What does this target offer a binder to hold on to? The covered surface is a mixed one. A helix and the neighboring strands supply a greasy patch with a methionine, a phenylalanine and isoleucines, while the loops around it add prolines, a glutamine and acidic side chains. The target is a DUF4440 domain-containing protein from Bacteria, and the binder is a 75-residue minibinder made of helices. The structures and the outcomes alike are computational: they were computed from modelled interfaces, not measured by experiment.

Target sequence: MTQVRQAIEEENAKFGEAVRQADGAAIAGLYTEDATLLPPDSDLIKGRGGIEAFWKGGLQMGIKEAVLTTVDLSGGGDLAYEIGKFALKIQPEGQEPIEQKGKYVVVWKKAPDAGWKLHVDIWNSGPAATQGR

Starting binder sequence: SEEERARKKYEALLKLLERLKEMAEEKADPDEVWGALAILMIEFRYLIANNKFTKEQKEKLKEIMKEIKEELKKQ

Modelled complex:
């Protein structure tokens, strides 16, 4: 599990880097081809193509940074599930940044000819972002 | 000041909603528009609840969100 955790944390870092580069295709490439995205207040999205479009839309809102922190990780074989926390920095042009925090569950799948990829990704905001840090 | 910070956050939210409205009006890929909306929807409600926006500012933000949702229904 320690080696799997390290590999997944490396994939989370790639996710953050792809966000920093505003590269929606790179983000989508971190998912399996038939992955499922479960955003809050929306229908599920299946498939890498729809996931790419989703993140391209999100990037157009000015997401500049995503930090993903693993809280728990478990699983076996070619499947793992991760509970984590995220922090997004959204920077509209010429405006103050907006920060959003939340938590997620990701089911990871080890691809036959590649490493670990996101296979199911569900998240929501919370706790309500604190202003008094 | 707290009022100045709230005003700057209001302006940032307004900018984001205007961009989302442009995407919806341009008939962008529905998945892109829903992605943008999903990122902003939870933040929109949180920011309105947790900032001292004026009544006028809150009404303006909610009006634009309603317009965006109406535009999406046309698609």
């Amino acid at each position: 599990m320690t080696q799997v955790r390290q590999a997944i944390e490396e994939e989370n870092a790639k996710f953050g880097e792809a966000v920093r580069q505003a590269d929606g295709a790179a983000i989508a490439g971190l998912y399996t081809e038939d992955a499922t995205l479960l955003p809050p207040d929306s229908d599920l999205i299946k498939g890498r193509g729809g996931i790419e479009a989703f993140w391209k839309g999100g990037l157009q809102m000015g997401i500049k940074e995503a930090v993903l922190t693993t809280v728990d990780l478990s699983g076996g074989g070619d499947l793992a599930y991760e509970i984590g926390k995220f922090a997004l920095k959204i920077q509209p042009e010429g405006q103050e940044p907006i920060e959003q925090k939340g938590k997620y569950v990701v089911v990871w799948k080890k691809a036959p000819d590649a490493g670990w990829k996101l296979h199911v990704d569900i998240w929501n905001s919370g706790p309500a972002a604190t202003q008094g840090r | 000041s707290e009022e100045e910070r709230a005003r700057k956050k209001y302006e940032a939210l307004l900018k984001l909603l205007e961009r989302l409205k442009e995407m919806a009006e341009e008939k962008a890929d529905p998945d892109e528009v829903w992605g943008a909306l999903a990122i902003l929807m939870i933040e929109f409600r949180y920011l309105i609840a947790n900032n001292k926006f004026t009544k006028e500012q809150k009404e303006k933000l909610k009006e634009i969100m309603k317009e965006i949702k109406e535009e999406l229904k046309k698609q």

How does the starting binder sit? Its first two helices do the modelled work. Binder Leu16, Leu20, Ala36 and Leu40 meet the target's Met61, and binder Ala38 rests on Phe54. Binder Ile39 touches Ile63, and Leu47 and Glu43 lie against Ile98. Near the loops, binder Arg45 forms a salt bridge with the target's Asp41, and Tyr46 reaches Ala128 and Ala129. This design is the first template. Each variant is compared with the template of its moment and replaces it only if it ranks higher.

## L40F

What happens when L40F puts an aromatic ring in the middle of the second helix? The variant ranks far higher and becomes the template. Binder Leu40 sits against the target's Met61, and Phe40 keeps that partner while the whole binder shifts. Binder Asp31 now meets Ile45 and Gly50, and Trp34 meets Ser42; Lys8, Ala12 and Lys15 lose contacts at the other end. A larger, aromatic side chain probably suits this greasy neighborhood better.

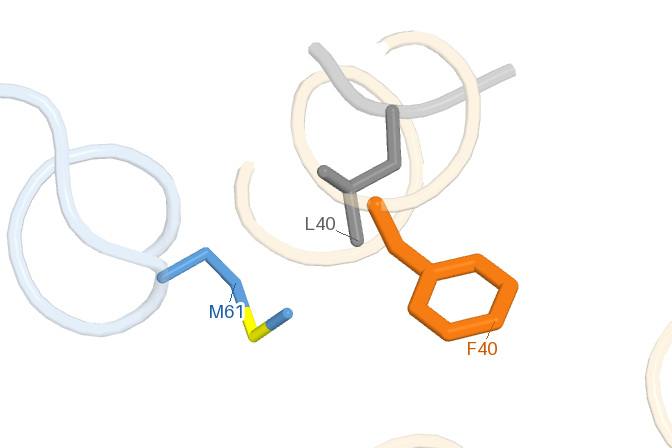
Close-up of L40F, with the old side chain in gray, the new one in orange and the target's Met61 in blue. These views use one predicted model apiece and draw its polar contacts as dashes; the description keeps to bonds found in a majority of the models.

## K9Y with A12T

Can the first helix take two changes at once, K9Y and A12T? Predicted affinity falls far below the template's, which stays. Binder Lys9 only grazes the target's Gln95 and Glu96, and Ala12 only grazes Gln95. In the variant the binder lands somewhere else, with Tyr9 and Thr12 lightly touching residues such as Leu79 and Val107. The contacts show the move but not its cause, and the two changes cannot be separated.

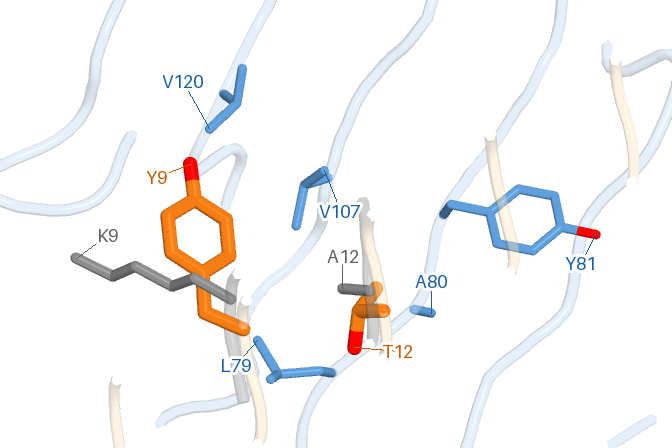
Close-up of K9Y and A12T, with the old binder laid onto the new pose and the target's Leu79, Ala80, Tyr81, Val107 and Val120 drawn.

## E43P

What if proline replaces an acidic residue within the second helix, as in E43P? The variant ranks far lower, and the template is kept. Binder Glu43 rests on the target's Pro92, but with Pro43 the model no longer places the binder reliably. Proline fits poorly inside a helix, so a disturbed helix is the likely reason.

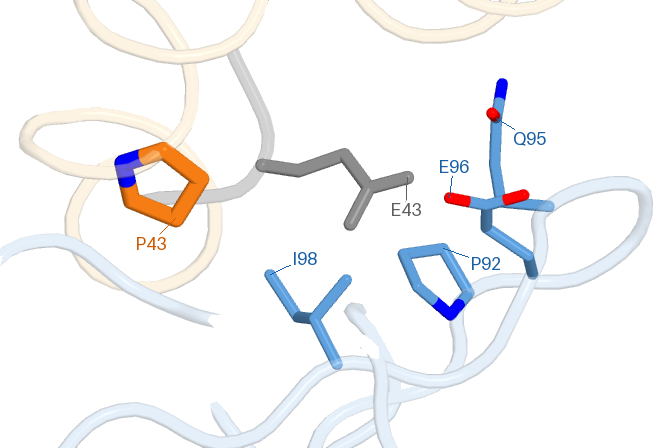
Close-up of E43P, laid onto the earlier design's pose, with the target's Pro92, Gln95, Glu96 and Ile98 drawn.

## A36E

Is there room for a longer, charged side chain at position 36 of the second helix, as A36E asks? Predicted affinity is far lower, so the template does not change. Binder Ala36 is a small residue lying against the target's Gly57 and Met61. With Glu36, no dependable placement emerges. The added size and negative charge probably suit this close, greasy contact badly.

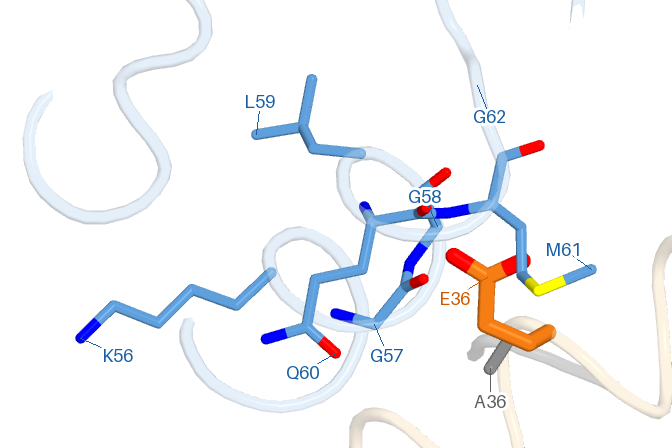
Close-up of A36E, laid onto the earlier design's pose, with the target's Lys56 to Gly62 drawn.

## A38F with E43D

How does the second helix respond to A38F together with E43D? The pair ranks higher than the template and takes its place. Binder Ala38 touches only the target's Phe54; Phe38 touches Phe54, Pro40, Leu88 and Trp123. Binder Asp43 stays on Pro92, as Glu43 did, and adds a hydrogen bond to Gln95. Binder Arg19 also gains a salt bridge with Glu93, while Phe40 loses Met61. The larger aromatic surface at 38 may help, but the pair arrives together, so neither change earns the credit alone.

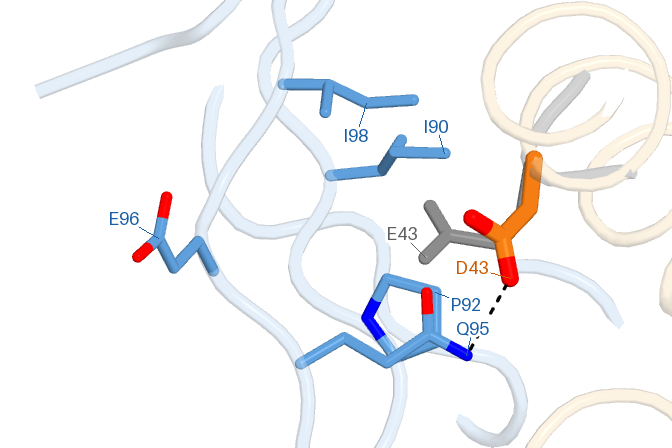
Close-up of E43D, with the target's Ile90, Pro92, Gln95, Glu96 and Ile98 drawn.

## I39P

Would a proline serve at position 39, in the middle of the second helix? With I39P, predicted affinity falls a long way, and the template stands. Binder Ile39 touches the target's Gly58, Met61, Ile63 and Ile90. Pro39 keeps only the two isoleucines, though its backbone gains a hydrogen bond to Gln100. Nearby, binder Asp43 lets go of both Pro92 and Gln95. Proline's poor fit within a helix is again a plausible cause.

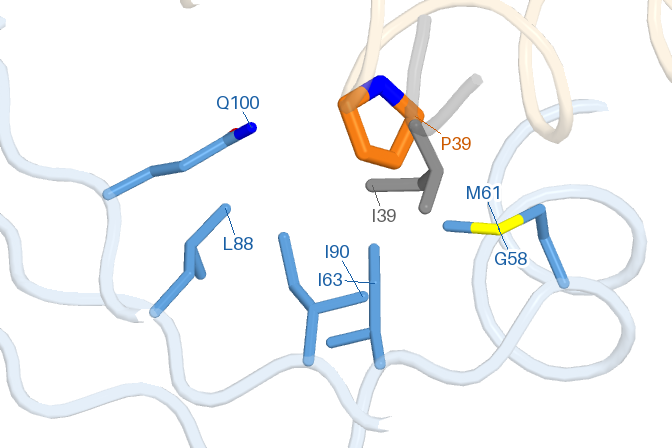
Close-up of I39P, with the target's Gly58, Met61, Ile63, Leu88, Ile90 and Gln100 drawn.

## R19L with I39M

Can greasy side chains stand in at both positions when R19L joins I39M? The variant ranks far lower, leaving the template as it is. Binder Arg19, on the first helix, has a salt bridge with the target's Glu93, and Ile39 fills its place among Gly58, Met61, Ile63 and Ile90. Neither Leu19 nor Met39 has a trustworthy position in the model. Leucine cannot replace arginine's charge, but how much that matters, and how much is due to Met39, remains open.

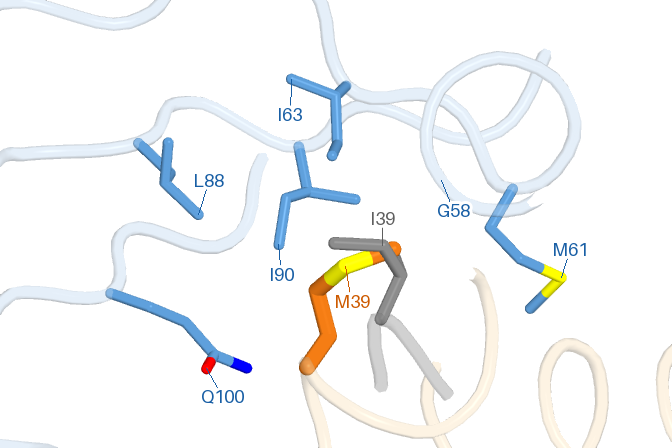
Close-up of I39M, from the variant that also carries R19L, with the target's Gly58, Met61, Ile63, Leu88, Ile90 and Gln100 drawn.

## D31N with G35A

What do D31N and G35A, two changes near the start of the second helix, do to the interface? They lower predicted affinity by a large margin, and the template is retained. Binder Asp31 touches the target's Ile45 and Gly50; Asn31 keeps only Ile45. Ala35 gains firmer contact with Phe54 and Gly57 than Gly35 has, yet binder Trp34 and Phe38 both leave Phe54. The extra bulk at 35 may disturb its neighbors, although the pair does not isolate that effect.

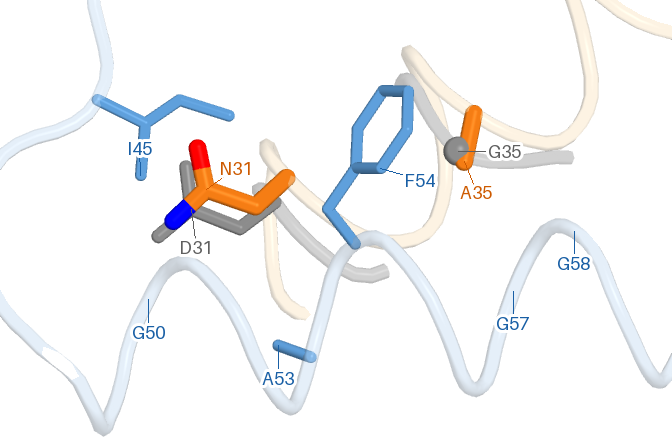
Close-up of D31N and G35A, with the target's Ile45, Gly50, Ala53, Phe54, Gly57 and Gly58 drawn.

## D31A

And if Asp31 alone changes, through D31A? Here too the variant ranks far lower, and the template holds. Surprisingly, binder Ala31 still touches both of Asp31's partners on the target, Ile45 and Gly50. The differences lie elsewhere: binder Arg19 loses its salt bridge with Glu93, Phe38 leaves Pro40, and Ile42 leaves Ile90, while Phe40 regains Met61. The local contacts do not explain so large a drop.

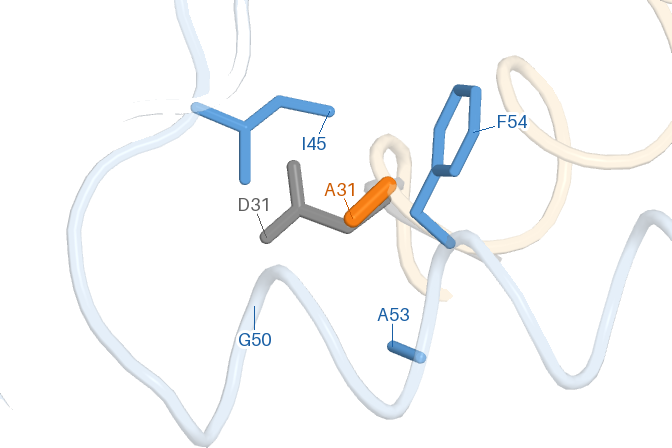
Close-up of D31A, with the target's Ile45, Gly50, Ala53 and Phe54 drawn.

## I39L

Does it matter which greasy residue occupies position 39, if I39L swaps one for another of the same size? Predicted affinity is far lower, so the template remains. Binder Leu39 keeps the target's Met61, Ile63 and Ile90 but loses Gly58, and its backbone hydrogen-bonds to Gln100. The binder shifts, costing Arg19 its salt bridge with Glu93 and Ile42 its contact with Ile90. Since leucine is equally greasy, side-chain shape may be what counts.

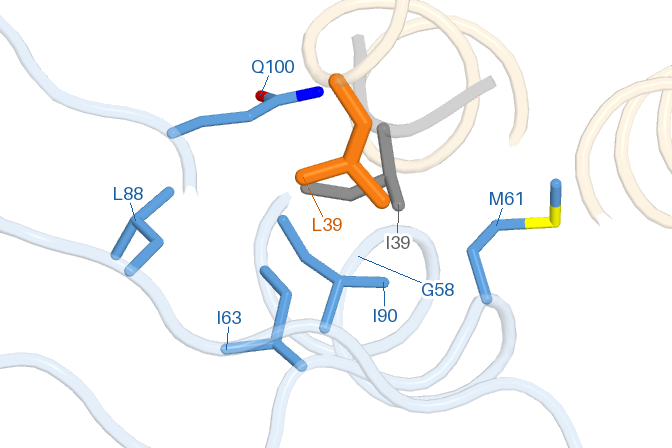
Close-up of I39L, with the target's Gly58, Met61, Ile63, Leu88, Ile90 and Gln100 drawn.

## R19I with E32L

Can two charged residues on neighboring helices give way to greasy ones, as in R19I with E32L? The variant ranks far below the template, which is kept. Binder Arg19 has its salt bridge with the target's Glu93, while Glu32 lies on Ala53 and hydrogen-bonds to Gln60. The model gives neither Ile19 nor Leu32 a reliable position. A leucine side chain cannot make Glu32's hydrogen bond, which may contribute, but the two changes are not separated.

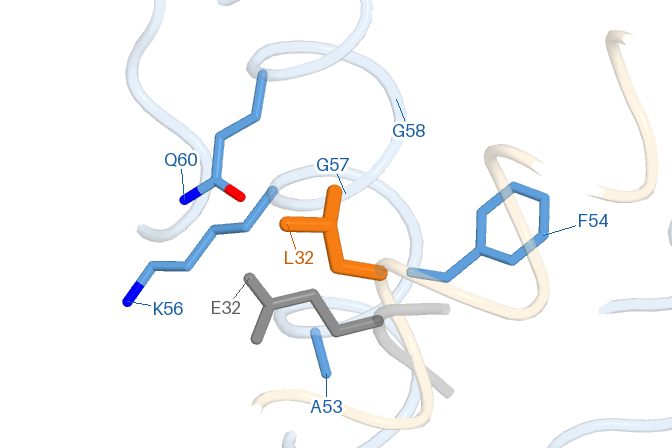
Close-up of E32L, from the variant that also carries R19I, laid onto the earlier design's pose with the target's Ala53, Phe54, Lys56, Gly57, Gly58 and Gln60 drawn.

## A12K with N51Y

What do longer, polar-tipped side chains do at the target's loop, with A12K on the first helix and N51Y in a binder loop? Predicted affinity rises, and this variant becomes the template. Binder Ala12 only rests on the target's Gln95, whereas Lys12 hydrogen-bonds to it. Asn51 has no lasting contact, but Tyr51 hydrogen-bonds to Glu96. Binder Arg45 also gains the backbone of Gly126, and Ala128. Arg19's salt bridge with Glu93 disappears, so it does not seem indispensable. The new polar contacts may help, though the gain belongs to the pair.

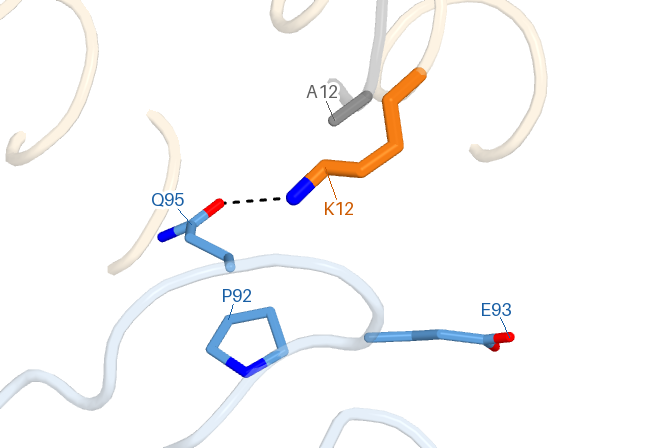
Close-up of A12K, with the target's Pro92, Glu93 and Gln95 drawn.

## I39P with M41E

Does the new template accept I39P if M41E comes with it? It does not: the variant ranks far lower, and the template stays in place. Binder Pro39 retains the target's Gly58, Ile63 and Ile90 but loses Met61. Binder Met41 has no steady partner, while Glu41 comes up against Asp41 of the target, a residue of like charge. That repulsion may hurt, but I39P was already costly by itself on the previous template, so the blame cannot be divided.

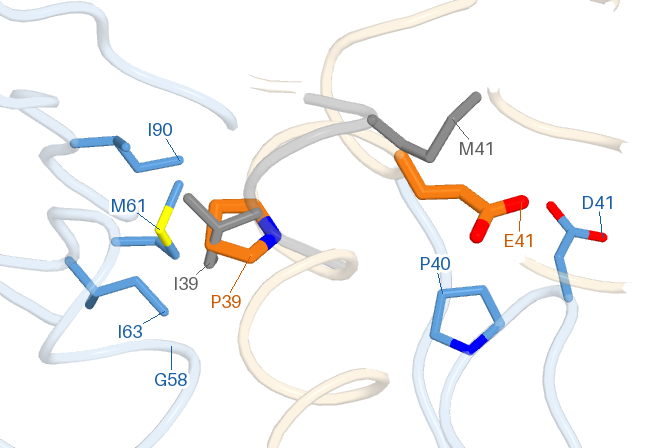
Close-up of I39P and M41E, with the target's Pro40, Asp41, Gly58, Met61, Ile63 and Ile90 drawn.

## I42P

Further along the second helix, can position 42 take a proline, as in I42P? Predicted affinity falls far, and the template is unchanged. Binder Ile42 lies against the target's Ile90 and Gln100; Pro42 has only slight contact with Gln100 and Ser125. The binder shifts as well, and Lys12 loses its hydrogen bond to Gln95. A proline within the helix is the probable source of trouble.

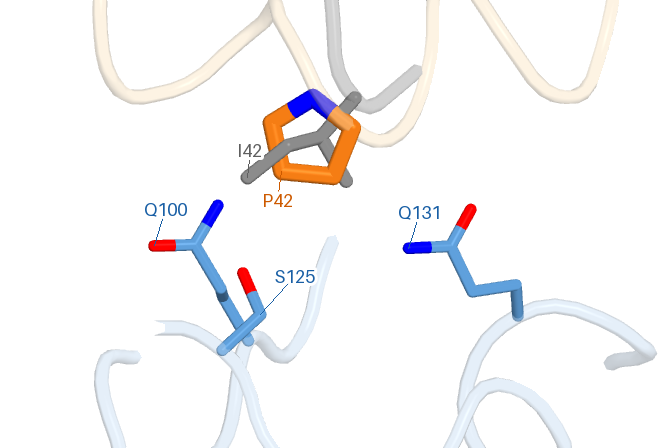
Close-up of I42P, with the old binder laid onto the new pose and the target's Gln100, Ser125 and Gln131 drawn.

## I39P with I42P

What if both isoleucines become proline, I39P and I42P together? The double variant ranks far lower, and the template carries on. Binder Pro39 loses the target's Gly58 and Met61, and Pro42 exchanges Ile90 for Ser125 while keeping Gln100. Binder Phe38 also leaves Pro40, and Asp43 leaves Pro92. Two prolines in one helix plausibly disturb it, though their shares cannot be told apart here.

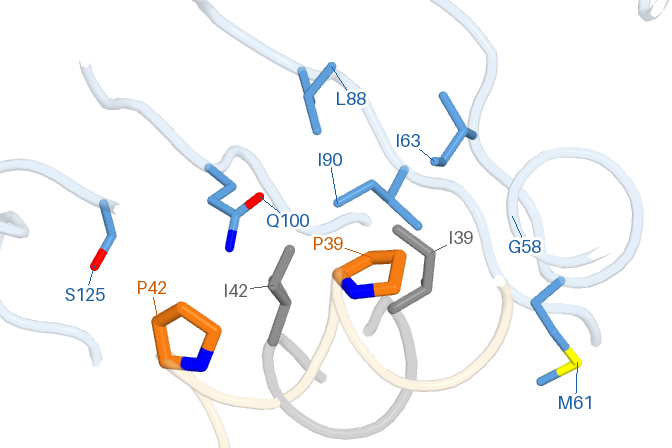
Close-up of I39P and I42P, with the target's Gly58, Met61, Ile63, Leu88, Ile90, Gln100 and Ser125 drawn.

## L47Y

Would a tyrosine near the end of the second helix, L47Y, make better use of the target's loop? The variant ranks lower, a plain loss but not a collapse, and the template is kept. Binder Leu47 rests on the target's Gln95, and Tyr47 hydrogen-bonds to it. Lys9 gains a hydrogen bond to the same glutamine, but Lys12 and Asp43 lose theirs. The bulkier, polar tyrosine may be competing with its neighbors for one partner.

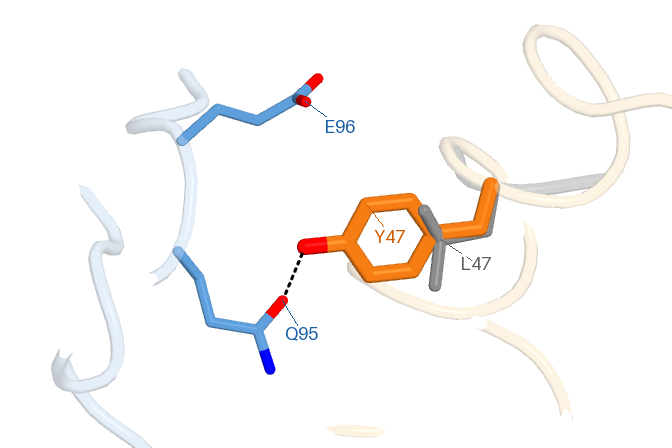
Close-up of L47Y, with the target's Gln95 and Glu96 drawn.

## L16T

Does the first helix need its leucine at position 16, or will the smaller, more polar threonine of L16T do? Predicted affinity is practically unchanged, and the template stays. Binder Thr16 still touches the target's Met61, as Leu16 does. Elsewhere, Lys12 loses its hydrogen bond to Gln95, and Arg45 loses Gly126 and Ala128. Those losses would suggest a drop, so the contacts do not fully account for the level result.

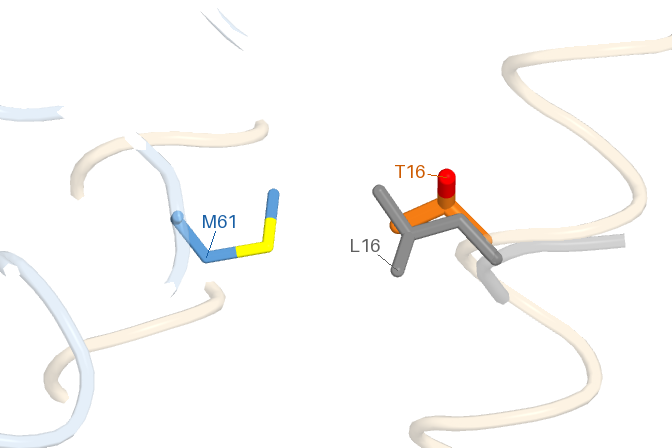
Close-up of L16T, with the target's Met61 drawn.

## D31A with K66E

How does D31A fare on this newer template, accompanied by K66E on the third helix? The variant ranks level with the template, which is not replaced. Binder Ala31 again keeps Asp31's contacts with the target's Ile45 and Gly50, and position 66 has no steady partner before or after. D31A was costly on an earlier template; whether the different background or K66E removes that cost is not shown.

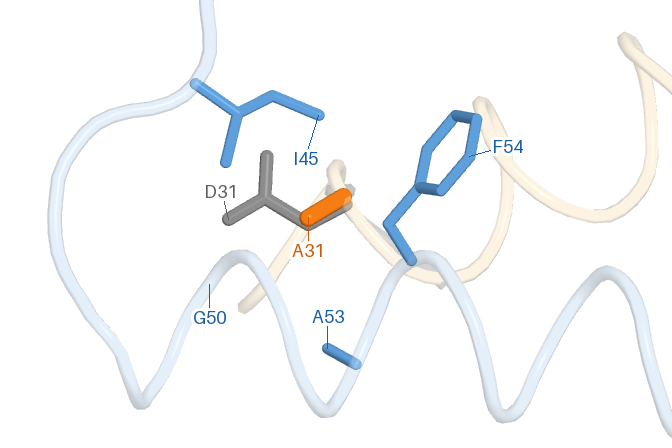
Close-up of D31A, from the variant that also carries K66E, with the target's Ile45, Gly50, Ala53 and Phe54 drawn.

## I39P on the current template

And I39P by itself, now that the surroundings have changed? Predicted affinity is again far lower, and the template stands. Binder Pro39 keeps the target's Ile63 and Ile90, loses Gly58 and Met61, and makes a backbone hydrogen bond to Gln100. The binder shifts, and Phe38 and Ile42 lose their contacts with Pro40 and Ile90 respectively. Proline's poor fit in a helix remains the simplest inference.

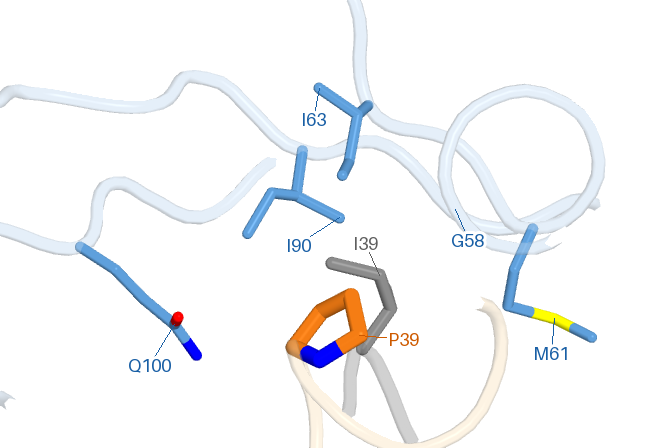
Close-up of I39P on the later template, with the target's Gly58, Met61, Ile63, Ile90 and Gln100 drawn.

## What the target wants

Which design stands at the end? It is the one that carries L40F, A38F, E43D, A12K and N51Y, and it ranks far higher than the start.

Final binder sequence: SEEERARKKYEKLLKLLERLKEMAEEKADPDEVWGALFIFMIDFRYLIANYKFTKEQKEKLKEIMKEIKEELKKQ

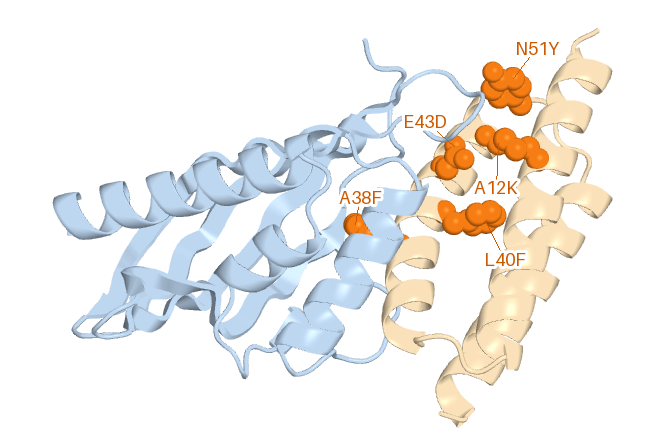
The whole final complex, with the target in pale blue, the binder in pale orange and the side chains that differ from the start as orange spheres.

What, then, do the predictions favor? Above all, a second helix that stays intact and presents a greasy face. At binder position 39 they favor isoleucine, set among the target's Gly58, Met61, Ile63 and Ile90: proline and leucine each cost a great deal alone, and methionine failed in company with R19L. Position 42 also suits isoleucine, against Ile90 and Gln100, though only proline was tried instead. Proline is best avoided at 39, 42 and 43.

Where does size help? Phenylalanine at 40, near Met61, is favored on its own evidence. Phenylalanine at 38, touching Pro40, Phe54, Leu88 and Trp123, is favored only as E43D's partner. Position 36, facing Met61, seems to call for a small, uncharged residue; glutamate there is strongly disfavored.

And at the polar rim? Around Gln95 and Glu96, the predictions favor Lys12 and Tyr51 as a pair, with an acidic residue at 43 and leucine rather than tyrosine at 47. Position 16 tolerates threonine. Position 31 is unsettled, since D31A costs a great deal alone on one template and nothing beside K66E on a later one. The roles of 19, 32 and 35 also stay uncertain, because their changes were only ever tested in pairs.